Engineer: The target is an NAD(P)H-binding protein from Cyanophyceae, possibly just one domain of it, and the binder is a nanobody.

Target: MSIPCHVLVTGATGRTGSIVVQKLQQRPEQFTVRGFARSEQKVQDLFGTTDGFYFGDIRDSQSLEGAIAGCDALVILT

Starting nanobody: DVQLQESGGGLVQAGGSLRLSCAASGSISDFLAMGWWRQAPGKEREFVARIDIFGRTSLADSVKGRFTISIDSAENTLALQMNRLKPEDTAVYYCFAYNEDSYWGQGTQVTVSS

Here is the predicted structure of the unmutated complex.
């Protein structure tokens, strides 16, 4: 199967989360990465784009519902 | 705490080249990403290029094929090689680094005359 695995990574602007996102981005044929973070500005600063990112508070389940939809795997970082 | 200092800006004819450098006060290997942004008079600051912790690079469409971003580990500097410069590349160029917070240099002026 050649369809990429869709992975959500929370805490995407923290040290661990950003490293996980960047590692997955090295293999776009295997993974499609989606990020979740509080700060749109930090995402823009760190990744140069907000494409593929959702914004909200991880403790608010409504914030996460849209971000989780369609993902095959979750990397939850708090 | 983190200080970034750009150098290498100046006046250049269209079609020419410049190489910008950015020196960091701490180890450059500690940043999750580094890059260059620019701001022309009357315009918003815009993304130019970034390099991530794994060496993967991204460039704005307007500079692809003309600009190259790199890290010189021996000099502890970030560089931007700018070739085939156009008048629309005229701007203040800012060095940028990220490690959970954003750090910016003071900027260096690049002016491209026709």
């Amino acid at each position: 199967m050649s369809i990429p695995c869709h992975v959500l990574v929370t805490g995407a602007t923290g040290r661990t989360g950003s490293i996980v996102v960047q590692k997955l981005q090295q293999r776009p044929e295997q993974f499609t990465v989606r990020g979740f973070a509080r700060s749109e500005q930090k995402v823009q600063d760190l990744f140069g784009t907000t494409d593929g990112f959702y914004f909200g508070d991880i403790r608010d389940s409504q914030s996460l519902e849209g971000a989780i939809a369609g993902c095959d795997a979750l990397v939850i970082l708090t | 705490d983190v200080q970034l200092q750009e150098s290498g800006g100046g006046l250049v004819q269209a079609g020419g080249s410049l190489r910008l450098s950015c020196a960091a006060s701490g180890s450059i290997s500690d940043f999750l990403a580094m890059g260059w942004w620019r701001q022309a008079p009357g315009k918003e600051r815009e993304f130019v290029a970034r390099i991530d912790i794994f060496g993967r690079t991204s460039l704005a469409d307007s500079v692809k094929g003309r600009f190259t971003i790199s890290i010189d580990s021996a000099e502890n500097t970030l560089a931007l090689q700018m070739n085939r410069l156009k008048p629309e590349d005229t701007a203040v160029y800012y060095c940028f680094a990220y490690n959970e917070d954003s750090y910016w240099g003071q900027g260096t002026q690049v002016t491209v005359s026709s």

Where do they meet?

Analyst: On a mostly helical site. All structures and binding changes here are computed predictions, not observations. Numbering runs sequentially along each chain, without an antibody scheme.

The binder's Leu32 in CDR1 and Phe54 in CDR2 lie against the target's Ile19 and its neighbours. In CDR3, Tyr98 rests on the target's Lys42 and Leu46, while Asp101 pairs with Lys42. I call the best design so far the template, beginning with this one.

Engineer: Does the variant with R56V and E100G gain or lose affinity?

Analyst: It is predicted to lose affinity. In CDR2, Arg56 grazes the target's Gln25, whereas valine sits against Gln26. In CDR3, Gly100 keeps the backbone hydrogen bond to the target's Lys42, which needs no side chain. Framework Trp37 picks up the target's Gln44, Asp45 and Gly48, but the binder's Leu32 loses its backbone hydrogen bond to the target's Gln22. Neither change can be blamed alone, and neither is kept.

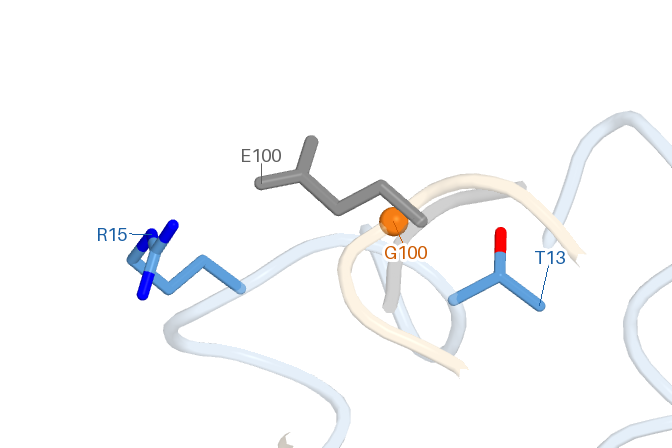
E100G near the target's Thr13 and Arg15, with the old side chain gray, the new residue orange and target residues blue. Dashes in these pictures mark polar contacts in a single prediction; a bond that most other predictions lack is treated as absent in the text.

Engineer: Would D52G make a stronger or a weaker candidate?

Analyst: Stronger, by prediction, and it becomes the template. Asp52 in CDR2 presses against the target's Gln22, which glycine hardly reaches. Meanwhile the binder's Leu32 gains packing with the target's Ser18, and Tyr98 with the target's Thr13. Removing a charged group that is costly to bury may let the neighbouring loops settle closer.

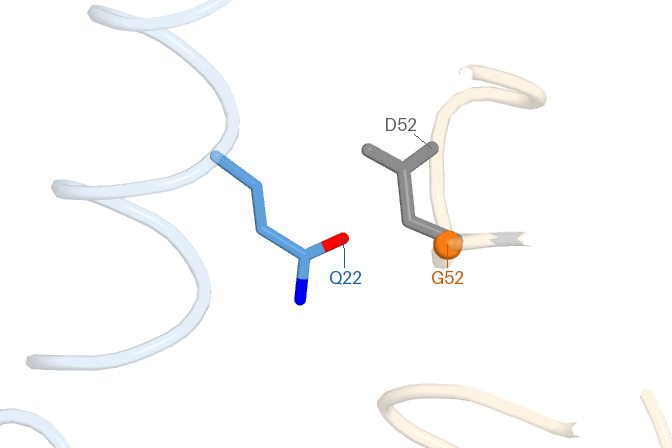
D52G beside the target's Gln22.

Engineer: On this template, would R56V with E100G make binding worse or better?

Analyst: Worse, as modelled, so both are left out. Position 56 trades packing on the target's Gln25 for a glancing contact with Gln26. Glu100 now lies against the target's Gly14 and Arg15, and glycine gives that up, keeping only the backbone bond. Also lost are the binder's Leu32 contact with Ser18, its Asn99 hydrogen bond to Arg15 and its Asp101 salt bridge to Lys42. Glycine may loosen CDR3, though the valine could contribute too.

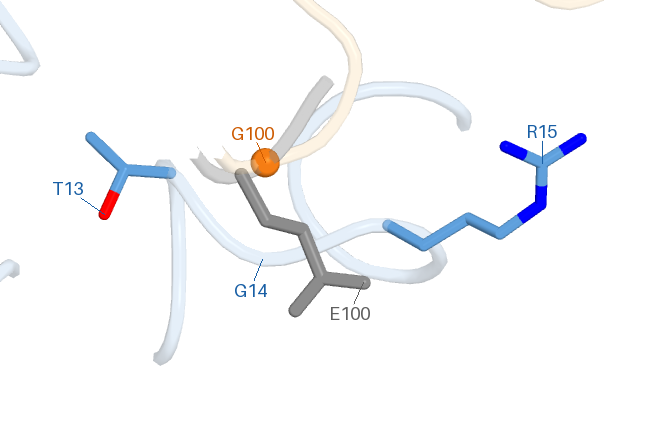
E100G with the target's Thr13, Gly14 and Arg15.

Engineer: Would S58T bind better or worse than the template?

Analyst: Neither; predicted binding is about the same, and the template stands. Neither serine nor threonine at this CDR2 position holds a lasting contact with the target. The binder's Arg50 gains packing against the target's Leu46, to no evident benefit.

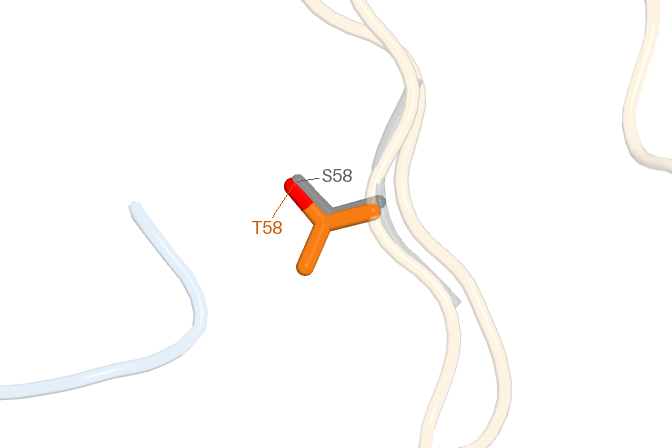
S58T, with no target residue near enough to draw.

Engineer: Does combining D30S, S58T and D101E raise or lower affinity?

Analyst: Computed affinity is conserved, so none is adopted. Position 30 in CDR1 bonds to the target's Arg15 through its backbone, which serine does equally well. Thr58 still has no steady partner, and Glu101 preserves the negative charge that pairs with the target's Lys42.

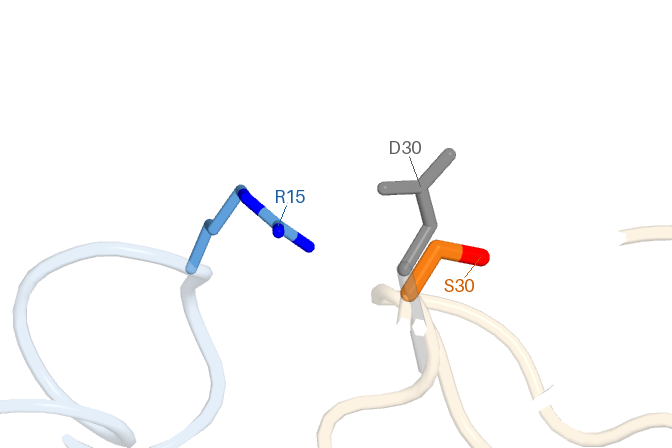
D30S beside the target's Arg15.

Engineer: Is the variant with L32N, R50G and Y98H a stronger or a weaker candidate?

Analyst: Far weaker, the prediction suggests, and it is dropped. It cannot be placed reliably on the target, so I can only describe what is at stake. Leu32 lies against the target's Arg15, Ser18 and Ile19. Arg50 bonds to the backbone of the target's Leu46 and leans on its Phe47. Tyr98 bonds to the backbone of the target's Thr13 and covers Lys42 and Leu46. Smaller, more polar residues at 32 and 98 plausibly spoil that packing, but no change is isolated.

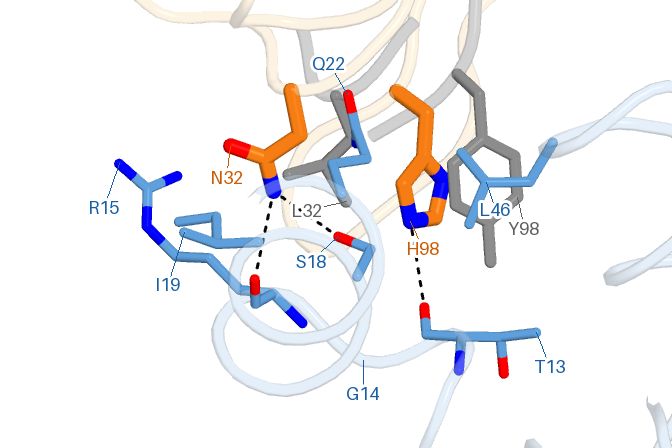
L32N and Y98H among the target's Thr13, Arg15, Ser18, Ile19, Gln22 and Leu46.

Engineer: Hypothetically, would R50V with N99D make the binder worse or better?

Analyst: Better in predicted binding, and both enter the template. Valine gives up arginine's hydrogen bond and only brushes the target from Asp45 to Gly48. In CDR3, Asp99 turns a hydrogen bond with the target's Arg15 into a salt bridge. The binder's Ala33 also comes to rest on the target's Leu46, and Ile53 on the target's Ile19. The charge pairing, a closer fit without the bulky arginine, or both could be responsible.

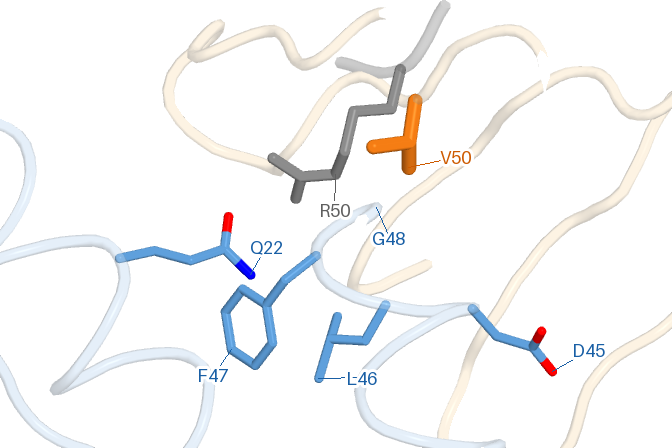
R50V with the target's Gln22, Asp45, Leu46, Phe47 and Gly48.

Engineer: Would D30S alone bind better or worse than this template?

Analyst: About the same, as computed, so Asp30 stays. The backbone hydrogen bond to the target's Arg15 survives, suggesting that the charge at position 30 adds little.

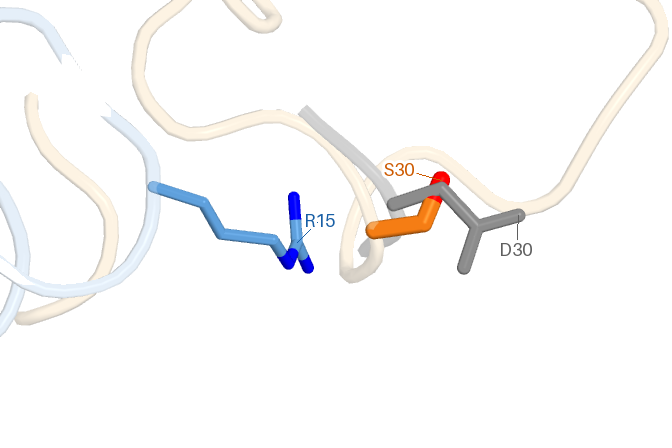
D30S and the target's Arg15.

Engineer: Do I53N and F54H together gain or lose affinity?

Analyst: They are predicted to lose a great deal, and are discarded. In the template, Ile53 lies against the target's Ile19 and Gln22, with a backbone bond to the latter, while Phe54 spreads across Ile19, Gln22, Lys23 and Gln26. The variant has no dependable bound arrangement. Asparagine and histidine are probably too polar to cover Ile19 and the carbon stretches of the surrounding side chains, though their separate effects are unknown.

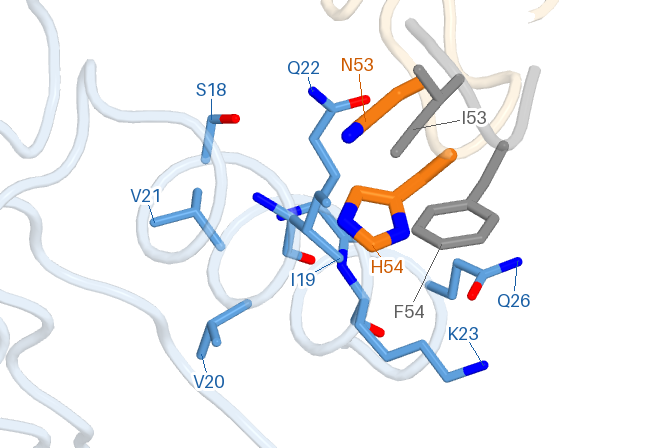
I53N and F54H laid onto the earlier design's pose, by target residues including Ile19, Gln22, Lys23 and Gln26.

Engineer: Is D101E alone a stronger or a weaker candidate?

Analyst: Neither; it seems equivalent in the prediction and is not adopted. Asp101 only just reaches the target's Lys42 in this template, and the longer glutamate forms a salt bridge with it. Competition from water and the cost of ordering a flexible side chain may offset that attraction.

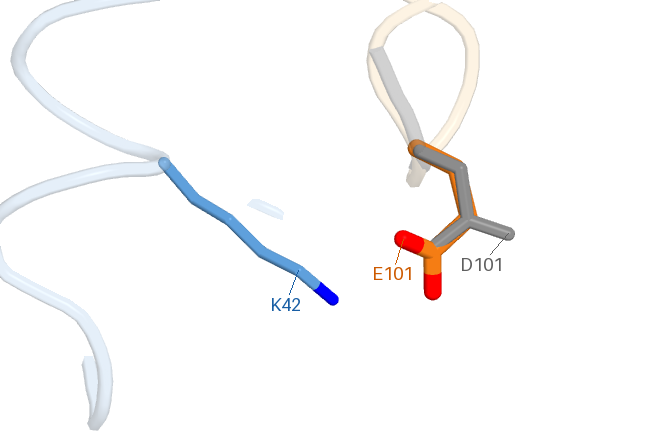
D101E beside the target's Lys42.

Engineer: Would pairing D30S with D101E make binding worse or better?

Analyst: Neither better nor worse, as modelled, so the template holds. Ser30 keeps the backbone bond to the target's Arg15, and Glu101 bridges to the target's Lys42, just as each does separately.

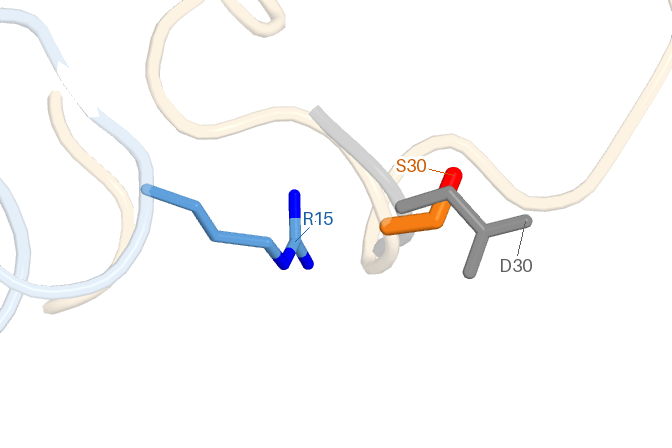
D30S next to the target's Arg15.

Engineer: Would A33K bind better or worse than the template?

Analyst: Far worse, by prediction, so alanine stays. Ala33 in CDR1 sits against the target's Leu46. Lysine touches both Leu46 and Gln22, but the binder's Ile53 loses its packing on Gln22, and Asp99 its salt bridge with the target's Arg15. A long, charged side chain in this snug spot probably disturbs the loops on either side.

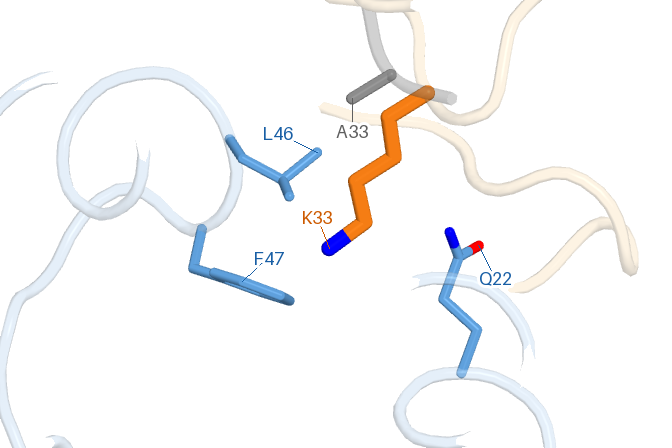
A33K with the target's Gln22, Leu46 and Phe47.

Engineer: Does the variant with R56L and Y98R gain or lose affinity?

Analyst: Its computed affinity falls sharply, and it is set aside. The nanobody adopts a different pose, with position 56 moving from the target's Gln25 to Gln26. Where Tyr98 meets the target's Thr13, Lys42 and Leu46, arginine instead bonds to the backbone of the target's Pro4, lies against its His6 and Thr32, and pairs with its Asp72. The aromatic ring may anchor the original pose, although R56L could share responsibility.

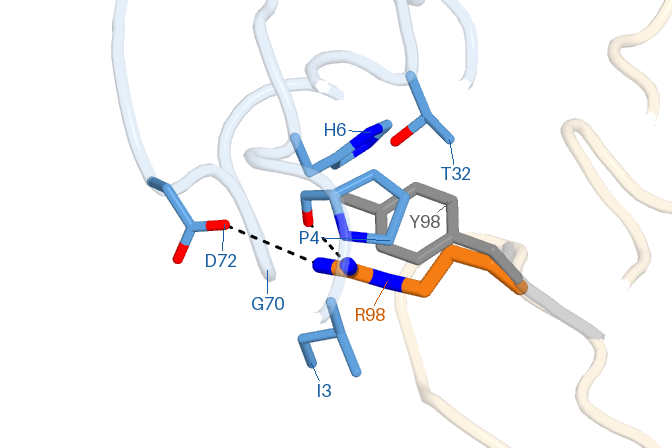
Y98R with the old binder laid onto the variant's pose, near target residues including Pro4, His6, Thr32 and Asp72.

Engineer: Would S29D, D30S and F31M make a stronger or a weaker candidate?

Analyst: An equivalent one, the prediction suggests, leaving the template unchanged. CDR1 positions 29 and 31 have no stable target contact before or after, and Ser30 retains the backbone bond to the target's Arg15. The binder's Ile53 loses its packing against the target's Ile19 and Gln22 at no apparent cost.

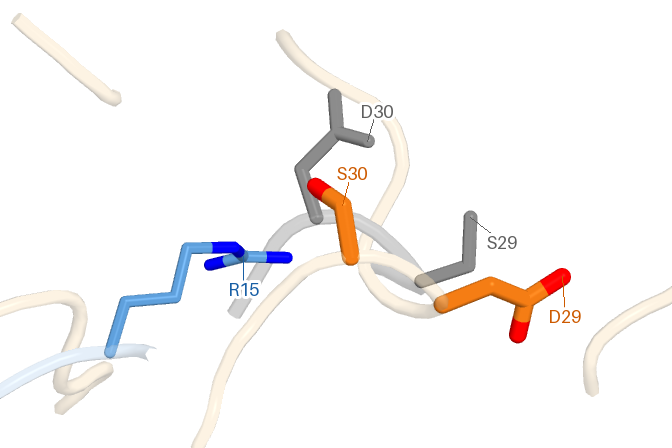
S29D and D30S with the target's Arg15.

Engineer: Suppose the changes are S29D, F96L and D101E. Worse or better?

Analyst: Binding is expected to be better, and all three join the template. Asp29 has no steady partner, Leu96 in CDR3 rests on the target's Asp45 as phenylalanine does, and Glu101 bridges to the target's Lys42. The binder's Ile53 again loses its packing. These contacts do not clearly explain the gain. The smaller leucine may fit more easily, and the other changes appear in neutral variants, but the combination could be what matters.

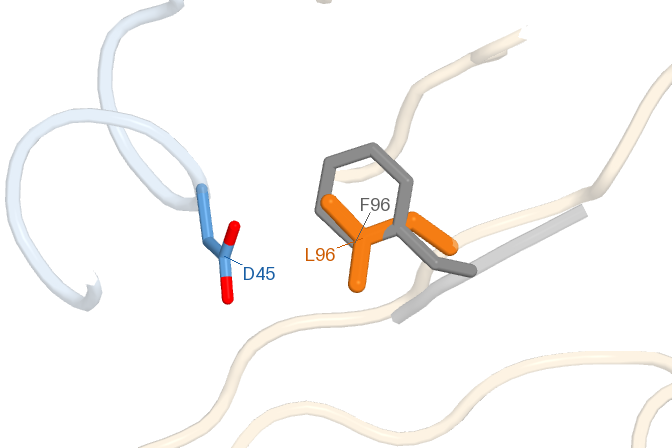
F96L beside the target's Asp45.

Engineer: Would D30S bind better or worse than this template?

Analyst: Neither; predicted binding is about the same, and Asp30 remains. Both residues hold the target's Arg15 through the backbone, which likely explains the indifference.

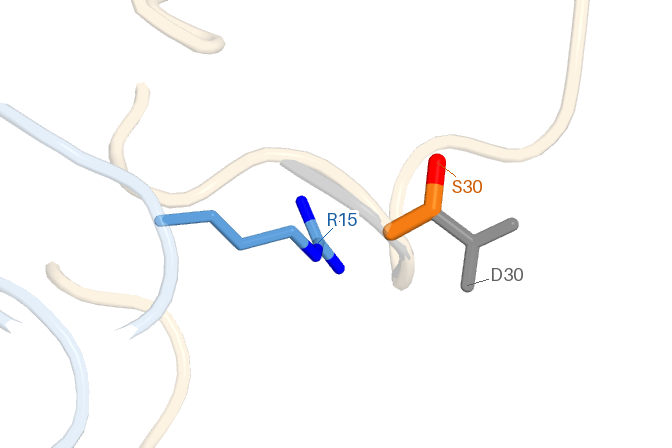
D30S near the target's Arg15.

Engineer: Which design is best overall?

Analyst: The one carrying S29D, R50V, D52G, F96L, N99D and D101E. It is predicted to bind far better than the start, with a confidently modelled interface.

Its sequence: DVQLQESGGGLVQAGGSLRLSCAASGSIDDFLAMGWWRQAPGKEREFVAVIGIFGRTSLADSVKGRFTISIDSAENTLALQMNRLKPEDTAVYYCLAYDEESYWGQGTQVTVSS

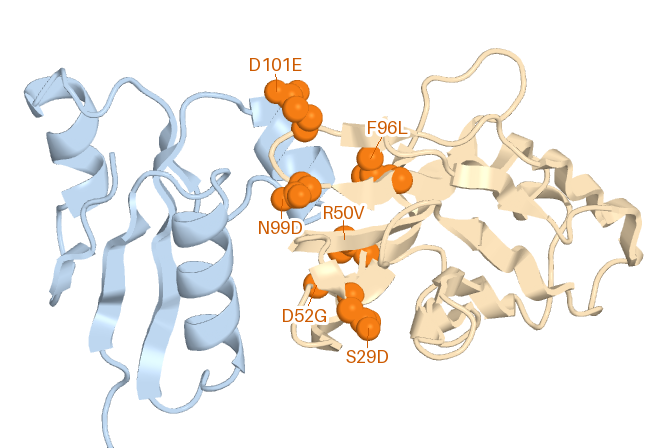
The whole final complex, with the target pale blue, the binder pale orange and side chains that differ from the start as orange spheres.

Engineer: What does this target want from a binder?

Analyst: The predictions favor nonpolar cover over the target's Ile19 and Leu46. The binder's Leu32 and Phe54 cover the first, while a small Ala33 and an aromatic Tyr98 cover the second. Backbone bonds from Leu32 and Ile53 hold the target's Gln22, and Leu96 and Ser102 meet the target's Asp45.

They also favor an acidic CDR3 facing the target's Arg15 and Lys42: aspartate at 99, glutamate at 100 and either acid at 101. Glycine is preferred to aspartate at binder position 52, and valine at 50 does well alongside Asp99. Positions 29, 30, 31 and 58 tolerate the changes tried.

The predictions argue against lysine at 33. From combined changes only, they also discourage polar replacements at 32, 53 and 54, histidine or arginine at 98, and losing Arg56 together with the Glu100 side chain.